Target, small ribosomal subunit protein bS6: MTKYEIMFILSTHLTDEEKKESVAKVEDILAKAGAQEISTEIMGERKLAYPIKKKENGYYVLTNFVIDGTKLIDVETKLNITESLLKYMIVKNEK

Starting nanobody, numbered sequentially along the chain: QVQLQESGGGLVQAGGSLRLTCALSERLSSYYSHGWFRQPPGKEREFVASLVWGIGFTHYTDSVKGRFTISRDNAENTLYLQMNSLKTEDTAVYYCAATRSLRLRSSGNYIYWGQGTQVTVSS

Co-folded model of the target and the binder:
Amino acid sequence: MTKYEIMFILSTHLTDEEKKESVAKVEDILAKAGAQEISTEIMGERKLAYPIKKKENGYYVLTNFVIDGTKLIDVETKLNITESLLKYMIVKNEK
Amino acid sequence: QVQLQESGGGLVQAGGSLRLTCALSERLSSYYSHGWFRQPPGKEREFVASLVWGIGFTHYTDSVKGRFTISRDNAENTLYLQMNSLKTEDTAVYYCAATRSLRLRSSGNYIYWGQGTQVTVSS
Repeated sequence: MTKYEIMFILSTHLTDEEKKESVAKVEDILAKAGAQEISTEIMGERKLAYPIKKKENGYYVLTNFVIDGTKLIDVETKLNITESLLKYMIVKNEK
Repeated sequence: QVQLQESGGGLVQAGGSLRLTCALSERLSSYYSHGWFRQPPGKEREFVASLVWGIGFTHYTDSVKGRFTISRDNAENTLYLQMNSLKTEDTAVYYCAATRSLRLRSSGNYIYWGQGTQVTVSS
């Protein structure tokens, strides 16, 4: 079991409820893959350093979790079909 | 062995602009999280701005928001800090830093640091 971080971007056009649902969906994907110690920080709306899918702004969320690294393929597979996510990045927590 | 090298500091009048450059060594090409920090005279080092290139994230301390812009040129492996509308309070030694963490506000999360470049803003 190894510590990981995921940063993901939601469209700023989503309602507050849709944002909460998307965060819950990401947390559910992680939990169903066996992730533990799931902890989410809402970072909020930011101007992007470069356009993503022609968007200039994004709603950023950071989630920390612990998982068996062999399960990350399953997580990524489900995240890739999650339409509310503009983009995500998973990194191993190496400090 | 130098992993990060800042340049572009100097003396500038209040209201002016400077662009700081941070050259990243090739060994840091996989380090996608970056920060600029500054140490004003007689004060502790403080966070200025951060960037995660892979996902386009930027964050700025409140006192520089709207005046400073962090960016990166991946082809040149170079990090920038564009500083506009400079104030005397911006006088400090500026440091660039790199990490593979997504926790970007704390200096303790950065692995590599430059030696710093002096910025002096005169009234």

The site lay across the target's strands and the loop containing its A49 and Y50. In the starting model, CDR2 of the nanobody ran alongside that loop and set its I55 and F57 against a largely hydrophobic surface around target M7 and Y60. CDR3 reached target E5, L62 and V91, and CDR1 touched target M89 and V91. All structures and binding effects described here came from computation, not experiment.

The first variant, L102W in CDR3, was predicted to be strongly deleterious. The leucine had rested against target E5, L62 and V91, with its backbone hydrogen-bonded to E5. With tryptophan, no reliable binding pose emerged, perhaps because the broad, rigid indole did not fit that patch. The starting design remained the current lead.

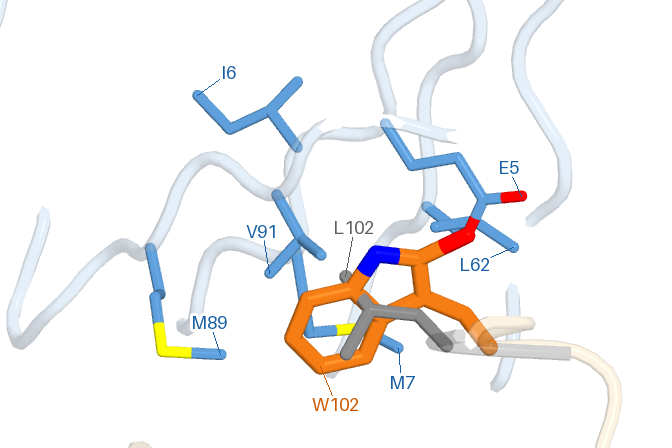
L102W beside target E5, M7, L62 and V91, with the old side chain gray, the new one orange and target residues blue. These views use one predicted model apiece and draw its polar contacts as dashes; the text follows the consensus of the predictions, so the two can differ.

H34Y/G56D/N109S, spread over all three CDRs, sharply decreased predicted affinity and left the pose uncertain. Binder H34 and N109 had made no stable contact, whereas G56 had hydrogen-bonded through its backbone to target A49, Y50 and Y60. A charged side chain at such a close approach was the likeliest problem, although the substitutions were not separated.

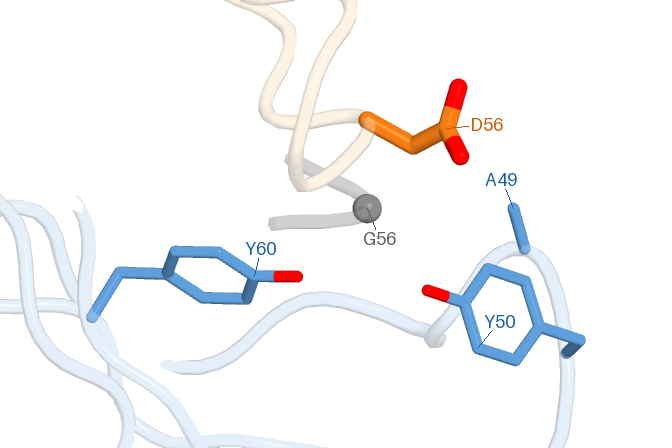
G56D with target A49, Y50 and Y60.

G54E/G56N/R105Y, in CDR2 and CDR3, ranked far lower. Binder N56 kept the backbone pairing with target A49 and added contacts along that loop, while E54 reached target M89 and Y105 reached target M43. However, binder positions 54 and 55 both lost their backbone hydrogen bonds to target Y50. The added contacts apparently did not compensate for a disturbed CDR2 backbone.

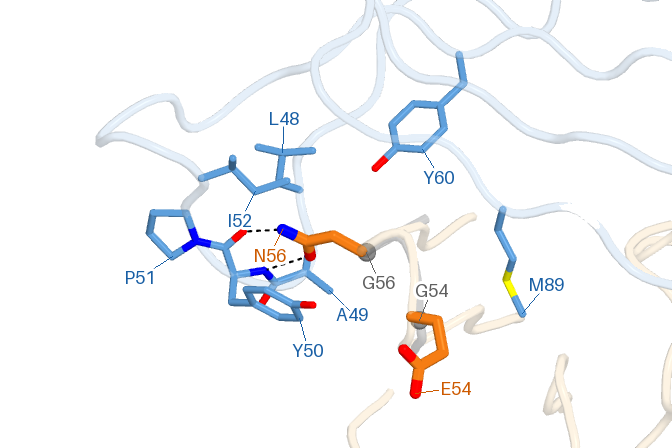
G54E and G56N with target L48, A49, Y50, I52 and M89.

L51I/T58V/L102Y, also in CDR2 and CDR3, was expected to enhance affinity. Binder position 51 only grazed target A49 before and after, and V58 stayed against A49 but lacked the threonine's hydrogen bond to the backbone of target K47. Y102 retained the leucine's contacts and extended them to target I6, M7 and M89. Binder S101 gained a hydrogen bond to target E5, while binder Y32 and V52 lost contact with target V91 and M89, respectively. Fuller coverage by the tyrosine, whose ring is narrower than an indole, was a plausible explanation, but no substitution could be credited alone. This variant became the current lead.

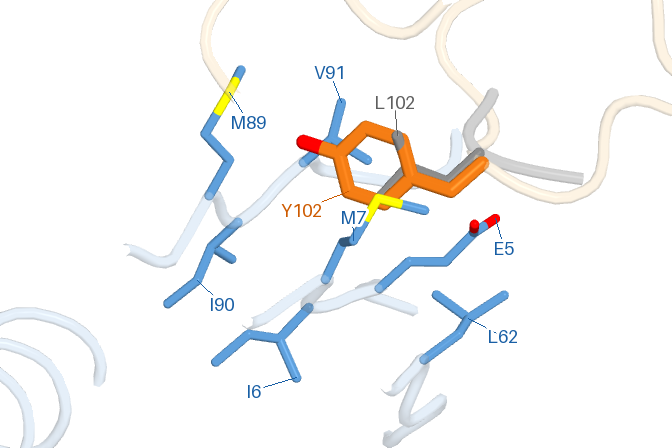
L102Y with target E5, I6, M7, L62, M89 and V91.

I55L/F57N/R100M, in the same two loops, was expected to reduce affinity greatly. Binder I55 had nestled among target M7, I9, Y60, K87, Y88 and M89; F57 had covered target M7, M43, R46 and Y60; and R100 had leaned on target E94. The variant could not be placed with confidence. Reshaping one central hydrophobic side chain while making the other small and polar probably undermined the core of the interface.

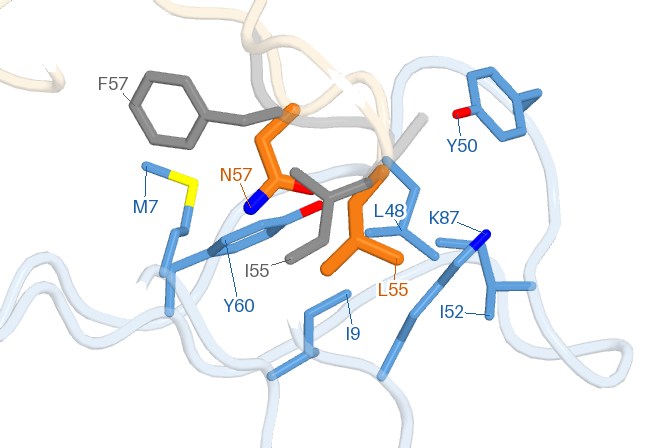
I55L and F57N, superimposed on the earlier design's pose, with target M7, I9, Y50 and Y60.

With G56Q alone in CDR2, predicted affinity fell steeply. The glutamine hydrogen-bonded to the backbone of target A49 and Y50, but the glycine's own backbone bonds disappeared. So did the bonds from binder G54 to target Y50, binder F57 to target Y60 and binder H59 to target R46. This suggested that glycine's small size and conformational freedom let the whole loop sit close to the target.

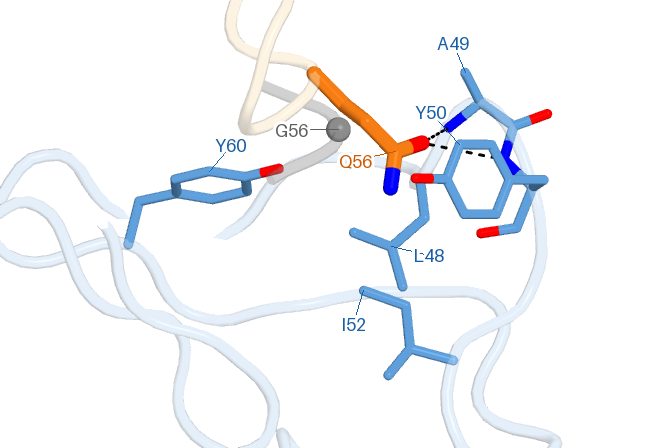
G56Q with target L48, A49, Y50, I52 and Y60.

R103Y in CDR3 ranked far below the current lead. The arginine had formed a salt bridge with target E41 in the lead, and with target E5 in the starting design. Tyrosine could make neither, and no dependable pose was found, consistent with a need for positive charge near these glutamates.

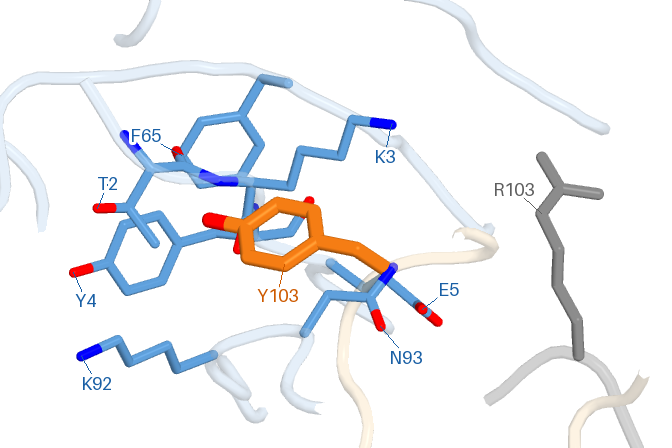
R103Y, superimposed on the earlier design's pose, with target K3, Y4, E5 and N93.

G54S/G56V/R103N was predicted to be highly deleterious, and its binding mode was unresolved. It replaced both CDR2 glycines, whose backbones had bonded to target A49, Y50, Y60 and K87, and removed the CDR3 salt bridge to target E41. The changes at binder positions 56 and 103 were each suspect, so the effect of the small serine remained unknown.

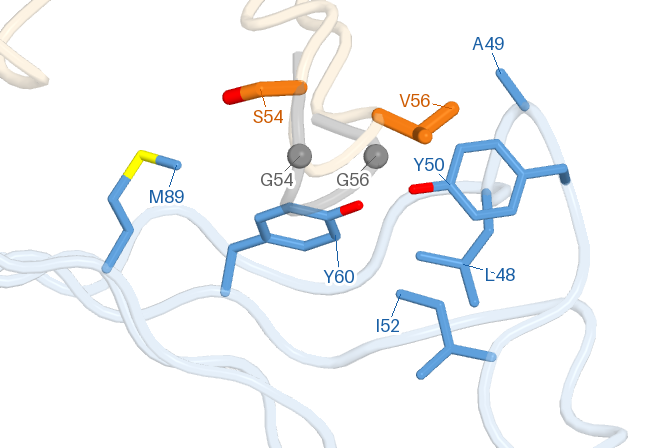
G54S and G56V with target A49, Y50, Y60 and M89.

Y32L in CDR1 caused a large decrease in predicted affinity. The tyrosine's only steady partner had been target M89, yet the leucine variant had no convincing pose. That contact hardly explained so large an effect; the ring may also have supported the neighboring binder loops.

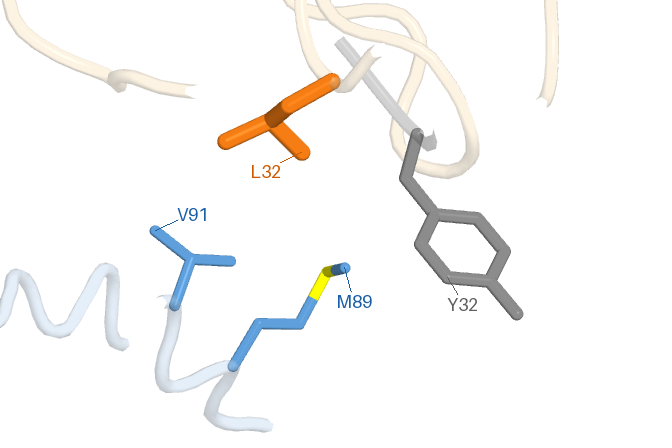
Y32L with target M89 and V91.

W53I/Y102H/R103F, across CDR2 and CDR3, ranked much lower and yielded no trustworthy complex. Binder W53 had lain against target Y50, Y102 had spanned the hydrophobic strand surface, and R103 had paired with target E41. Losing an aromatic contact, putting a more polar ring on that surface and removing the charge could all have contributed.

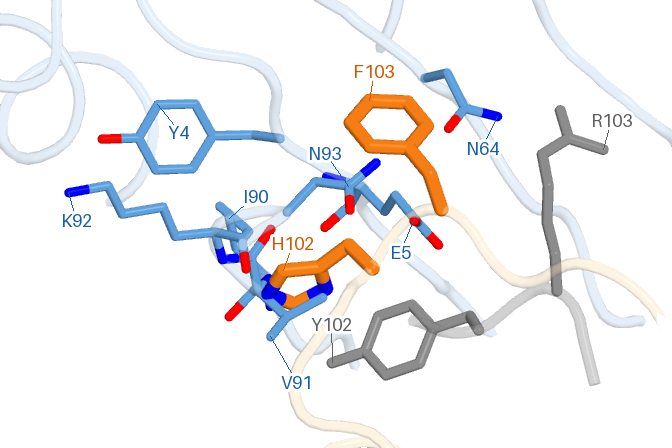
Y102H and R103F, superimposed on the earlier design's pose, with target E5, N64, V91 and N93.

S101R in CDR3 was expected to reduce affinity. The serine's hydrogen bond to target E5 became a salt bridge, and the arginine also touched target N93, but its charge lay close to target K95. That repulsion, or the cost of confining a long side chain, may have outweighed the new ion pair.

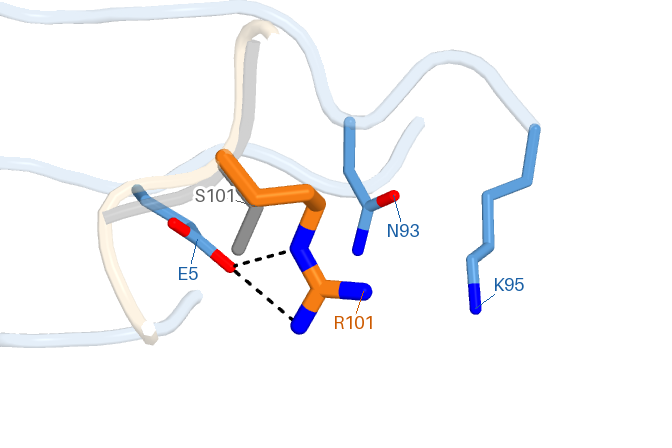
S101R with target E5, N93 and K95.

G108R, further along CDR3, was predicted to be neutral. The glycine had only brushed target K95, and the arginine found no lasting partner, as might be expected at the rim of the interface. It was not carried forward.

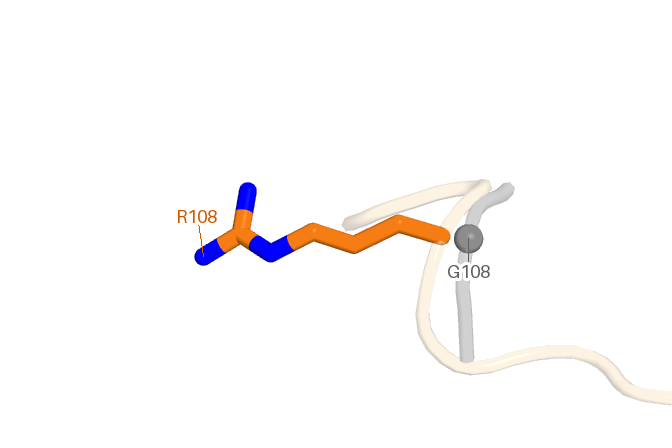
G108R, with no target residue near enough to be drawn.

Y102M in CDR3 left predicted affinity essentially unchanged. Methionine kept the backbone hydrogen bond to target E5 and all the tyrosine's packing partners except target M89, while binder I111 gained contact with target K95. A flexible hydrophobic chain therefore seemed able to cover this patch about as well as the ring. The current lead kept Y102.

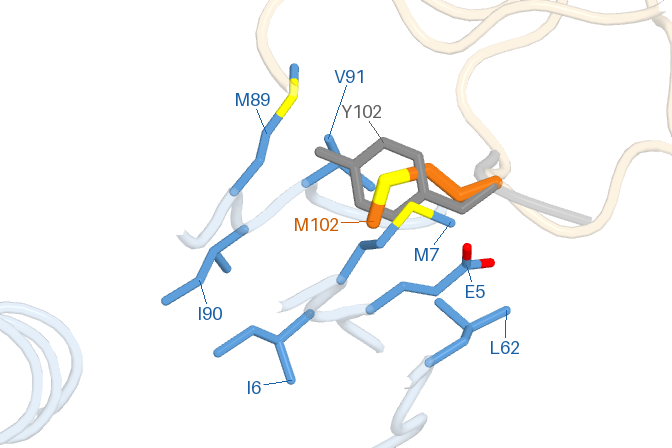
Y102M with target E5, I6, M7, L62, M89 and V91.

For G54Y/G56W/H59Y, all in CDR2, predicted affinity decreased drastically, and no pose was well supported. Large rings replaced the glycines that had lain close to the target's A49 and Y50 loop, as well as the histidine that had hydrogen-bonded to target R46. Crowding at the glycine positions was the simplest interpretation, though the effect of Y59 was not isolated.

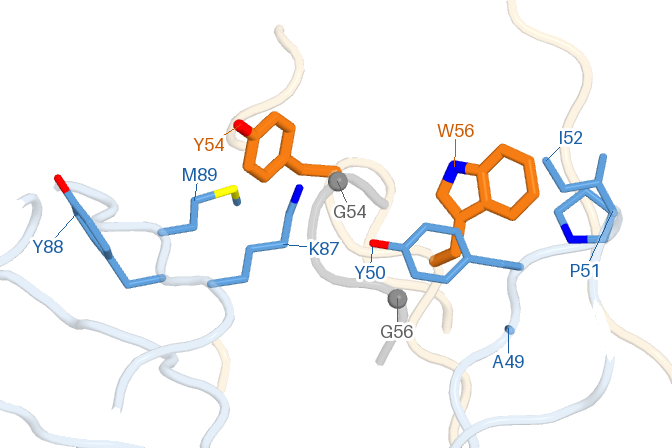
G54Y and G56W with target A49, Y50, I52, K87 and M89.

F57P in CDR2 was predicted to be severely deleterious. The phenylalanine had contacted target M7, M43, R46 and Y60 and made a backbone hydrogen bond to Y60. Proline lacks both the aromatic surface and the backbone NH, and it restricts loop geometry, any of which could explain why the model failed to settle on a pose.

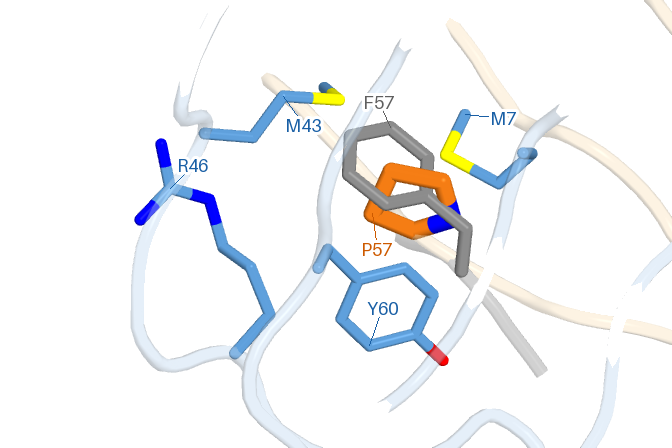
F57P with target M7, M43, R46 and Y60.

The CDR2 variant I55V/F57L/H59N also ranked far lower. The shorter V55 no longer reached target I9, K87 or Y88 and lost its backbone bond to target Y50. L57 kept the phenylalanine's neighbors but not its backbone bond to target Y60, and N59 scarcely met target R46. CDR3 contacts shifted too: binder R103 paired with target E5 and Y102 bonded to the backbone of target M89, but S101 and Y102 lost their hydrogen bonds to E5. Together, these smaller side chains seemed to underfill the site.

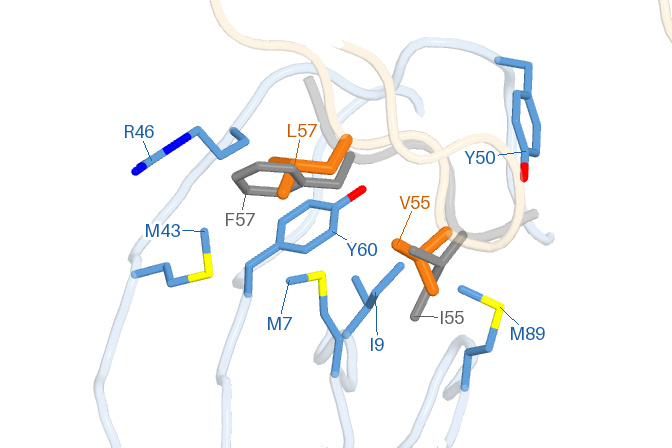
I55V and F57L with target M7, I9, M43, R46, Y60 and M89.

H59D in CDR2 was predicted to be beneficial. The histidine's hydrogen bond and packing against target R46 gave way to a salt bridge, and binder R103 regained its salt bridge with target E5. The carboxylate probably complemented the arginine better than a mostly uncharged imidazole had. This variant became the current lead.

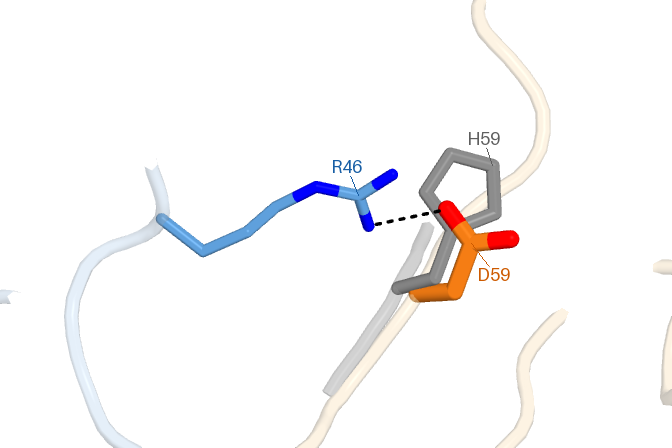
H59D with target R46.

The best design overall carried L51I/T58V/H59D/L102Y. It ranked far higher than the starting nanobody, and its interface was predicted with confidence.

Final sequence: QVQLQESGGGLVQAGGSLRLTCALSERLSSYYSHGWFRQPPGKEREFVASIVWGIGFVDYTDSVKGRFTISRDNAENTLYLQMNSLKTEDTAVYYCAATRSYRLRSSGNYIYWGQGTQVTVSS

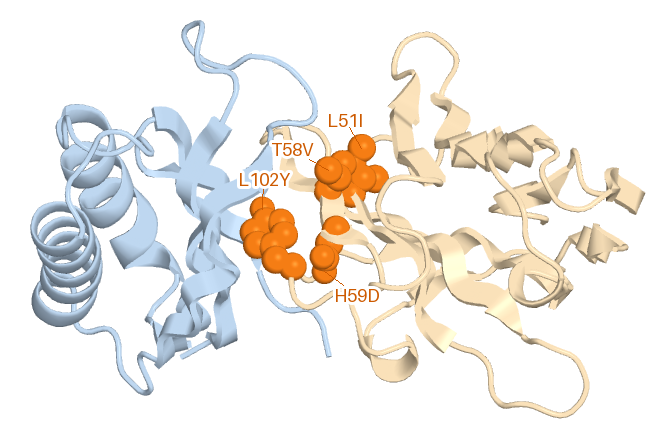
The final complex, with the target pale blue, the binder pale orange and the side chains that differ from the start shown as orange spheres.

On this target, the predictions favored a CDR2 whose backbone lay tight against target A49, Y50 and Y60. That meant glycine at binder position 56 and probably at 54, although 54 was never changed alone. Binder I55 and F57 filled the hydrophobic surface around target M7 and Y60, and every variant that altered them ranked far lower. Binder position 102 suited tyrosine or methionine over target M7, L62 and V91, and Y32 was best left beside target M89.

Around that core, the models preferred aspartate at binder position 59 opposite target R46, arginine at 103 near target E5, and serine over arginine at 101. In the final model, binder R100 also paired with target E94. They disfavored side chains at binder position 56, proline at 57, tryptophan at 102, loss of the charge at 103 and added positive charge close to target K95.